The target is a GCN5-related N-acetyltransferase from Methylocella silvestris, or possibly one domain of it. Its site lies where a stretch of beta strand runs beside a helix, and the binder is a nanobody, numbered here sequentially along its chain.

Target sequence: MLRDIERSEIFVADLDDVVIGMAAIELFDEPAYQGAEPRQRACVMAIAVAEAHRRQGVATRLMQHVMDWLKTSEVVSIGLYVRAGNDGARGFYEKMGFEVEALAMQRLL

Starting nanobody: QVQLVESGGGLVQVGGSLRLSCVVSGSISRNNTLGWYRQAPGKRREMVADILYDGFKFYAGSVKGRFTISRDNAKKTSYLQMNNVKPEDTGVYYCRLLDDKEYWGQGTQVTVSS

Predicted complex (target, then binder):
Amino acid sequence: MLRDIERSEIFVADLDDVVIGMAAIELFDEPAYQGAEPRQRACVMAIAVAEAHRRQGVATRLMQHVMDWLKTSEVVSIGLYVRAGNDGARGFYEKMGFEVEALAMQRLL
Amino acid sequence: QVQLVESGGGLVQVGGSLRLSCVVSGSISRNNTLGWYRQAPGKRREMVADILYDGFKFYAGSVKGRFTISRDNAKKTSYLQMNNVKPEDTGVYYCRLLDDKEYWGQGTQVTVSS
Repeated sequence: MLRDIERSEIFVADLDDVVIGMAAIELFDEPAYQGAEPRQRACVMAIAVAEAHRRQGVATRLMQHVMDWLKTSEVVSIGLYVRAGNDGARGFYEKMGFEVEALAMQRLL
Repeated sequence: QVQLVESGGGLVQVGGSLRLSCVVSGSISRNNTLGWYRQAPGKRREMVADILYDGFKFYAGSVKGRFTISRDNAKKTSYLQMNNVKPEDTGVYYCRLLDDKEYWGQGTQVTVSS
């Protein structure tokens, strides 16, 4: 619930000296309930692949690299937001091992 | 058995260049990742660059365009070319190998002075 954003990191994928993708990650601390140690978490703020390199596994490689990078830290989870109805993105992340944690609901006034 | 030895660290002026090397000894598989991480005093160790066995490279956004990672698989060596260095580049630079498990070198100090 309460969050302290610790840092933002940007990762740039390069193939043959051409930038072909990027990922932007935020790291933040969440206090643990009932006196347990605070837990550090990550959130994917953006992931983008250059149009000419789409459907070539670049997004998968970016996410794998981000997850490998997180192994060198005390991060316990990585999360993200997918807009309702974006089945393509949801399917991609489910293949990467993400599961729905919560749903945000709204009512237009 | 697997050991990583960094070299090339030292003092460099702001805007200058420095080249780090990491030699891997011991038996490693072909499908490995070599990388460079750094740690400034009082801060967490952070990724600088990684190079995969097939030549795919990843950079921290803060170093893209200034630093270049490369590897020579025959010599089992990775290189980090650091150009246009800034004071925030100061820290201990660690070589990392991701193979069957994660291996680290002892680190080499880089100090950027004005």

At the start, the nanobody's K57, Y59 and G61 formed backbone hydrogen bonds with the target's strand at D14, V12 and I10. Neighbouring CDR2 side chains faced the target's helix around R61, L62 and H65. Each design mutated the template, meaning the best sequence so far, and was compared with it. All structures and binding outcomes here are predictions, with no affinity measurements behind them.

## Design 1: D50Q and F58N

D50Q with F58N ranked far lower than the template. In CDR2, D50 had hydrogen-bonded to the target's H65, while F58 lay against its A13, R61, L62 and H65. The mutant could not be placed reliably on the target. Losing a charge and a large nonpolar surface together may have undermined the hold on the helix.

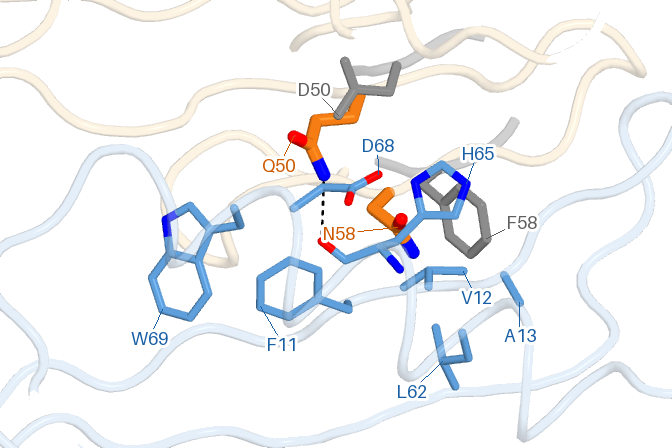
D50Q and F58N near the target's F11, L62 and H65, with old side chains gray, new ones orange and target residues blue. Throughout, dashed lines are the polar contacts of just the one model drawn; the text counts only contacts that most of the models share.

## Design 2: Y59W and R96H

Y59W and R96H were predicted to impair binding severely. Y59 had paired with the target's V12 through its backbone and rested against D14, whereas R96, in CDR3, only grazed the target's D68 and T72. No dependable complex emerged, so it is unclear whether the bulkier ring or the lost charge mattered more.

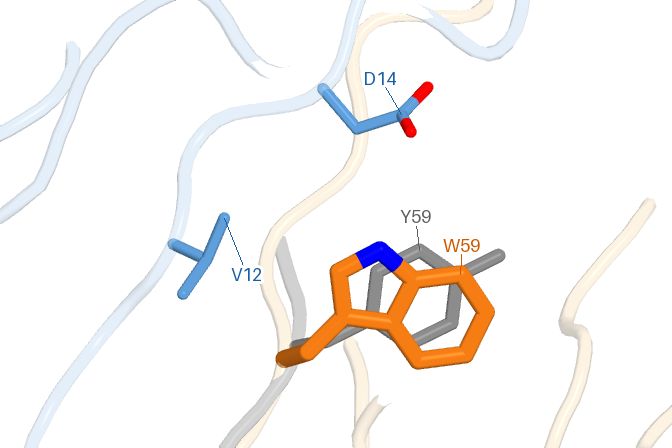
Y59W beside the target's V12 and D14.

## Design 3: L52D and F58Q

Combining L52D with F58Q left the ranking about level. L52, in CDR2, had merely brushed the target's R61, but aspartate formed a salt bridge to it and a hydrogen bond to H65. Q58 touched the target's F11, L62 and H65 while giving up A13 and R61. A useful charge pair may have offset the cost of a polar amide among nonpolar neighbours.

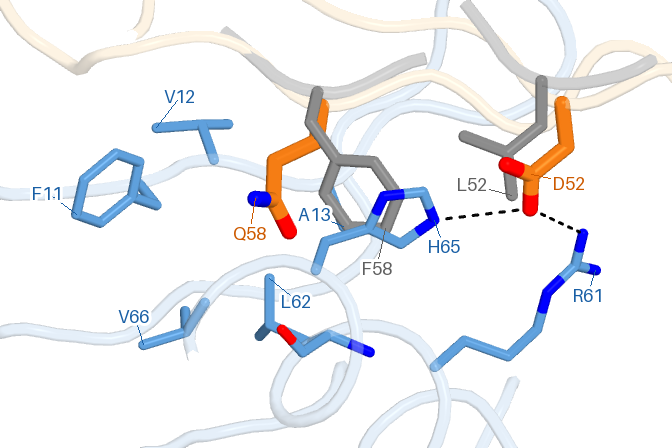
L52D and F58Q with the target's F11, R61, L62 and H65.

## Design 4: L52W and F58Q

With L52W and F58Q, the nanobody was expected to be a much weaker binder, and its placement became uncertain. This differed from design 3 only at position 52, so aspartate was clearly preferred over tryptophan there. The large ring cannot form a salt bridge with the target's R61 and may also crowd it.

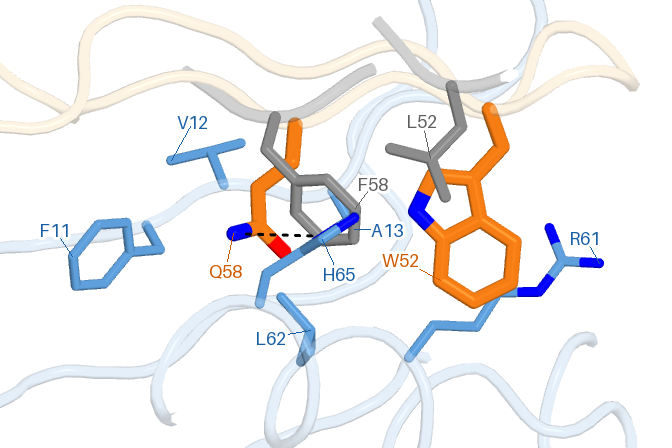
L52W and F58Q near the target's R61, L62 and H65.

## Design 5: Y59S and L98M

The Y59S and L98M pair ranked lower. Serine kept the backbone bond to the target's V12 but lost tyrosine's contact with D14. In CDR3, L98 had leaned on the target's D68, while methionine found no lasting partner. The nanobody's F58 also slipped off R61. Thinner packing probably explains the drop, even with the backbone bond intact.

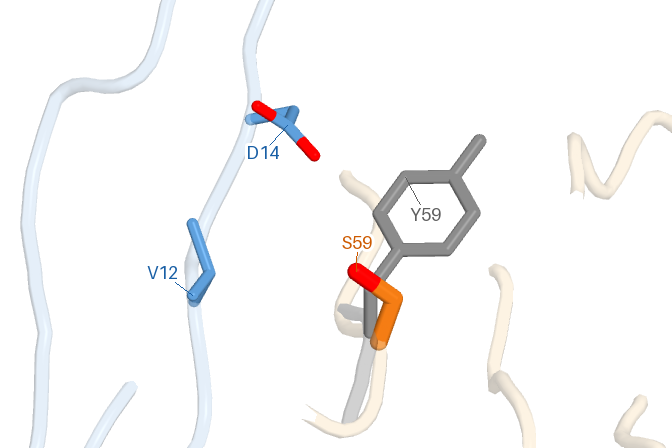
Y59S next to the target's V12 and D14.

## Design 6: F58W and Y59H

F58W plus Y59H was predicted to impair binding sharply. The original rings had covered the target's L62 and H65 on one side and D14 on the other, and the mutant gave no trustworthy arrangement. Tryptophan may have been too large for the space between strand and helix, though histidine could also be responsible.

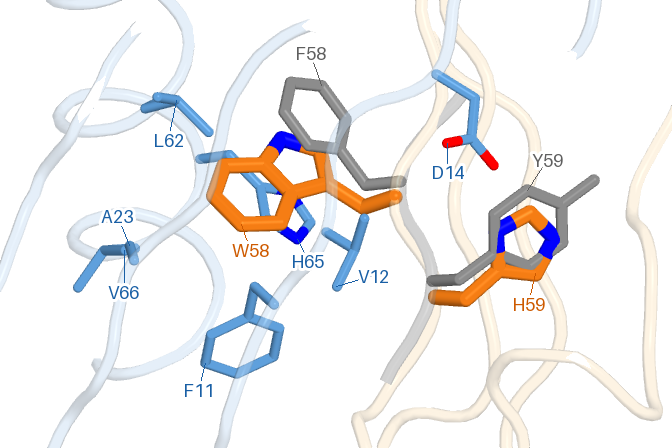
F58W and Y59H among the target's F11, V12, D14, L62 and H65.

## Design 7: D54Y and F56E

Introducing D54Y and F56E sent the design far down the ranking. In CDR2, D54 had formed a salt bridge with the target's R61, and F56 had nestled against its L15, I20 and R61. The new contacts could not be established, but a carboxylate would plausibly fare badly beside leucine and isoleucine, and tyrosine could not replace the charge at 54.

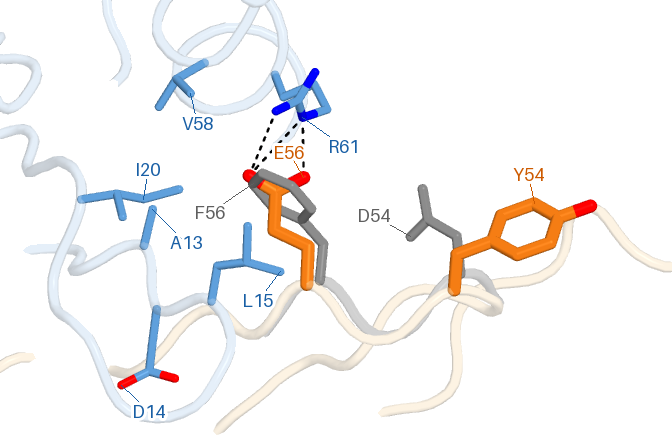
D54Y and F56E near the target's L15, I20, V58 and R61.

## Design 8: D50F and K57R

D50F together with K57R was expected to give a far weaker binder, with no well-defined position on the target. Phenylalanine could not reproduce D50's hydrogen bond to the target's H65. K57 had bonded to the target's D14 through backbone atoms that arginine also has, making D50F the likelier, though unproven, cause.

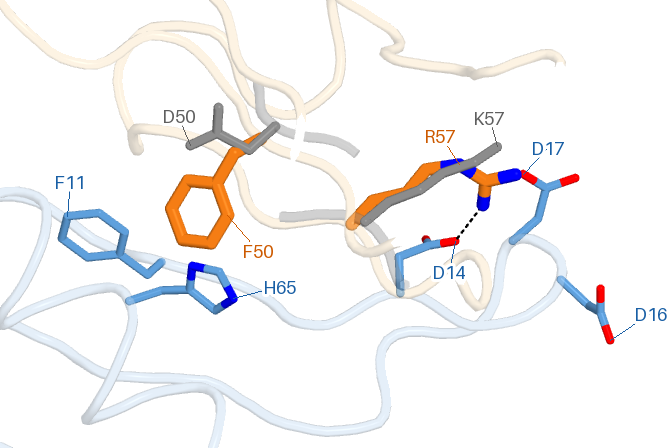
D50F and K57R with the target's F11, D14, D17 and H65.

## Design 9: F58V and Y59R

F58V and Y59R made little difference to predicted binding. Valine met the target's F11, L62 and H65 but lacked phenylalanine's contacts with A13 and R61. Arginine preserved the backbone bond to the target's V12, lay along V12 and D14, and added a salt bridge to D14. The nanobody's F56 moved from L15 and I20 toward A13. Gains and losses apparently balanced, and the template stayed.

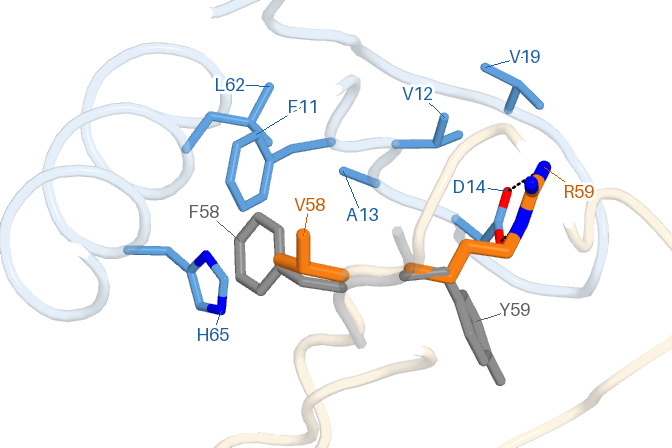
F58V and Y59R beside the target's F11, V12, D14, L62 and H65.

## Design 10: D54S and Y59H

The design carrying D54S and Y59H ranked much lower. Serine removed the charge that had paired with the target's R61, and histidine put a smaller ring where tyrosine had met D14. No credible complex was obtained. Y59H also appeared in design 6, but was never tested alone.

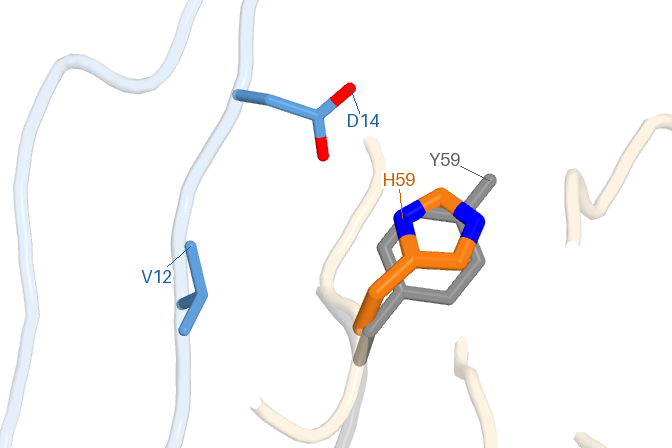
Y59H alongside the target's V12 and D14.

## Design 11: Y59I and E102W

Y59I and E102W were predicted to impair binding heavily. Isoleucine replaced the flat ring on the target's D14 with a branched side chain, and tryptophan added bulk where E102, in CDR3, had only skimmed the target's T72. The binding geometry was too uncertain for contacts to explain the result.

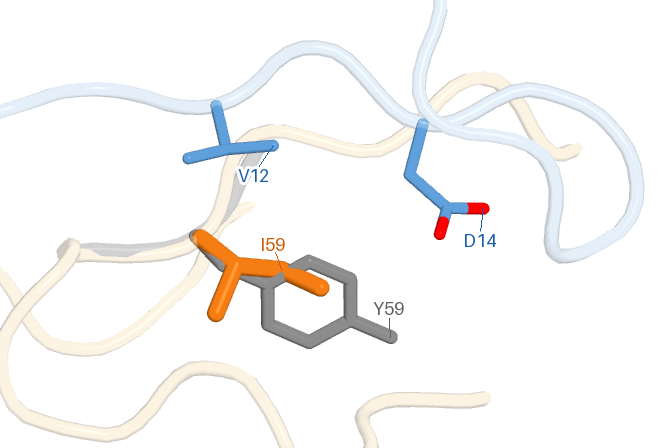
Y59I by the target's V12 and D14.

## Design 12: L52D and F58I

L52D paired with F58I was predicted to improve binding greatly, and this became the template. D52 again made a salt bridge to the target's R61 and a hydrogen bond to H65. I58 fitted against the target's F11, A13, L62 and H65, while the nanobody's F56 traded L15 for A13 and V58.

Design 3 differed only in having glutamine at 58, so isoleucine accounts for the gap between them. Its branched hydrocarbon probably suits this largely nonpolar hollow better than an amide does.

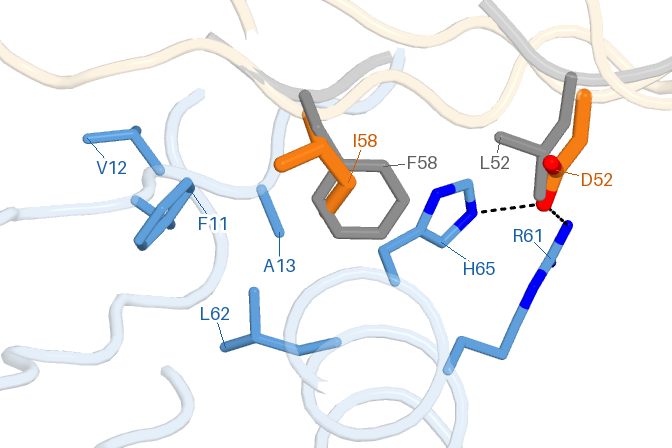
L52D and F58I against the target's F11, A13, R61, L62 and H65.

## Design 13: D52E and I58K

D52E and I58K ranked far below the new template. The longer glutamate kept the salt bridge to the target's R61 but lost the hydrogen bond to H65. Lysine touched only H65, abandoning the target's F11, A13 and L62. A positive charge likely sat poorly in that greasy space, although the two effects were not separated.

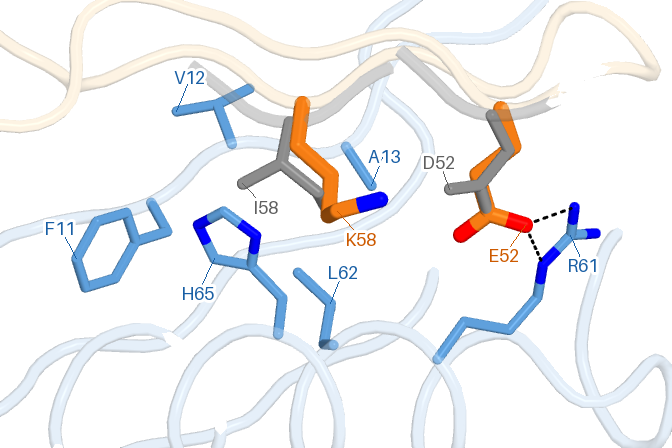
D52E and I58K near the target's F11, A13, R61, L62 and H65.

## Design 14: G55A and Y59F

After G55A and Y59F, the nanobody was expected to bind about as well as the template, which was retained. A55, in CDR2, lightly touched the target's L15 as well as D14, which glycine had already grazed. F59 kept both the backbone bond to the target's V12 and the contact with D14, suggesting that tyrosine's hydroxyl contributed little.

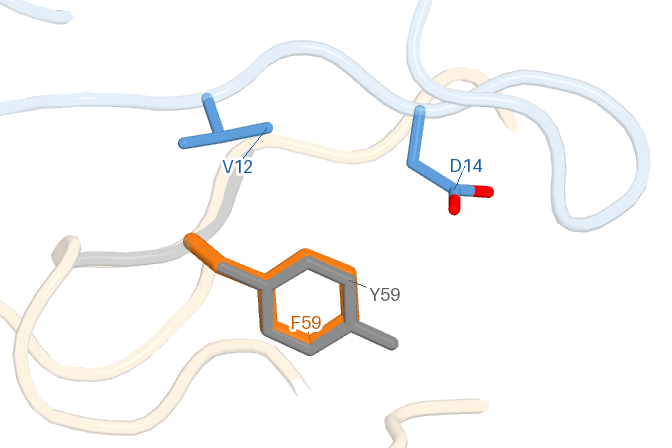
Y59F with the target's V12 and D14.

## Design 15: T33V and F56Y

T33V with F56Y was expected to be a stronger binder and took over as the template. In CDR1, T33 had rested on the target's H65, whereas valine just brushed R61. F56 had contacted the target's A13, V58 and R61. Tyrosine spread across L15, I20, H53, Q56 and V58, hydrogen-bonded to H53 and made a backbone-mediated hydrogen bond with R61.

The nanobody also shifted: D50 gained a salt bridge to the target's R61, and D52 lost its bond to H65. A ring with a polar tip seems well matched to a nonpolar patch edged by histidine and glutamine, but T33V may share the credit.

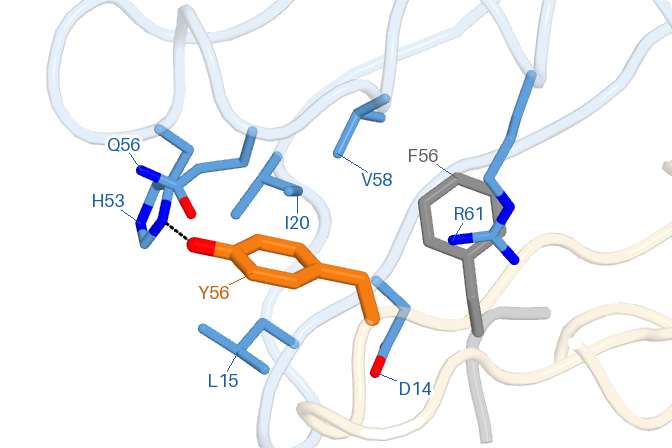
F56Y among the target's L15, I20, H53, Q56, V58 and R61.

## Design 16: D52L and Y56L

D52L and Y56L were predicted to impair binding substantially. L52 hardly reached the target's R61, and L56 touched only R61, losing tyrosine's hydrogen bonds and broad coverage. Both D52's and D50's salt bridges to R61 disappeared. The nanobody's D54 formed one instead, which evidently did not compensate.

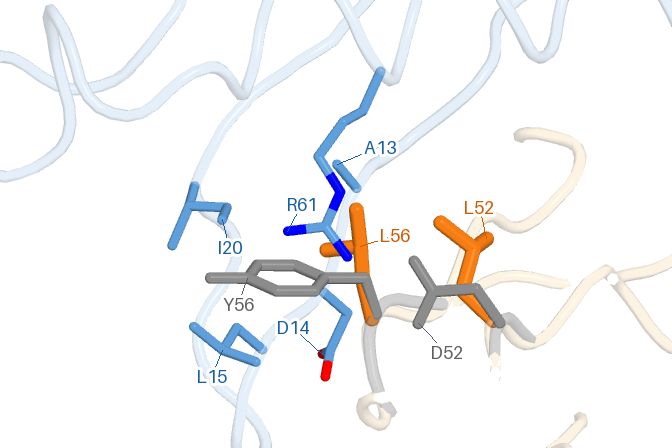
D52L and Y56L near the target's L15, I20 and R61, with the old binder laid onto the new pose.

## Design 17: D52L and I58F

Restoring two starting residues with D52L and I58F produced a much lower ranking. F58 contacted the same target residues as I58 had, namely A13, R61, L62 and H65, but L52 lost the salt bridge to R61. The nanobody's Y56 also lost its packing against the target's H53 and Q56 and its backbone-mediated bond with R61. This suggests that tyrosine's fit depended on one or both of the reverted positions.

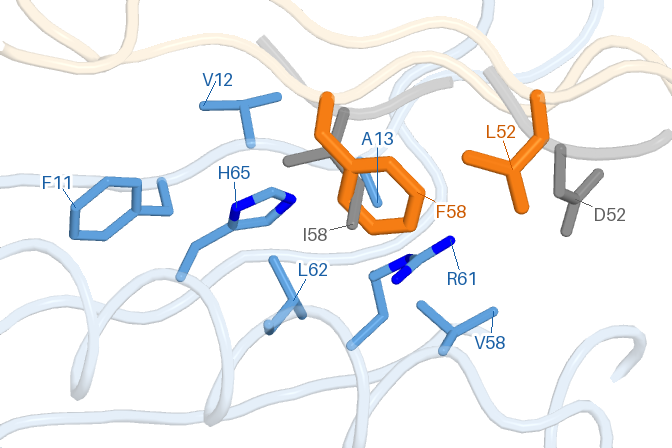
D52L and I58F beside the target's A13, R61, L62 and H65.

## What the target wants

The best design overall was design 15, carrying T33V, L52D, F56Y and F58I. It ranked far higher than the starting nanobody, and its interface was predicted with confidence.

Final nanobody: QVQLVESGGGLVQVGGSLRLSCVVSGSISRNNVLGWYRQAPGKRREMVADIDYDGYKIYAGSVKGRFTISRDNAKKTSYLQMNNVKPEDTGVYYCRLLDDKEYWGQGTQVTVSS

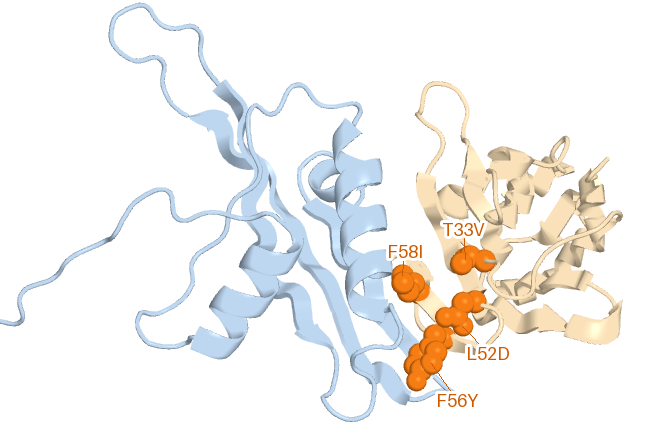
The final complex, with the target pale blue, the binder pale orange and side chains that differ from the start as orange spheres.

The predictions favor a binder that pairs with the target's strand while fitting side chains against its helix. Nanobody positions 57, 59 and 61 supply backbone bonds to the target's D14, V12 and I10, with K64 adding a salt bridge to D14. At 59, tyrosine, phenylalanine and arginine, all of which lay against D14, appeared workable.

Facing the target's R61 and H65, the predictions favor aspartates at nanobody positions 50 and 52. Position 58 did best with isoleucine, a medium-sized nonpolar side chain against the target's A13, L62 and H65. Position 56 did best with tyrosine, which covered the target's L15, I20 and V58 and hydrogen-bonded to H53.

The choices to avoid, bearing in mind that mutations came in pairs, are tryptophan at 52, 58 or 59, replacing D50, and lysine or asparagine at 58. Glutamate or leucine at 56, and serine, histidine or isoleucine at 59, likewise appeared only in designs predicted to bind more weakly.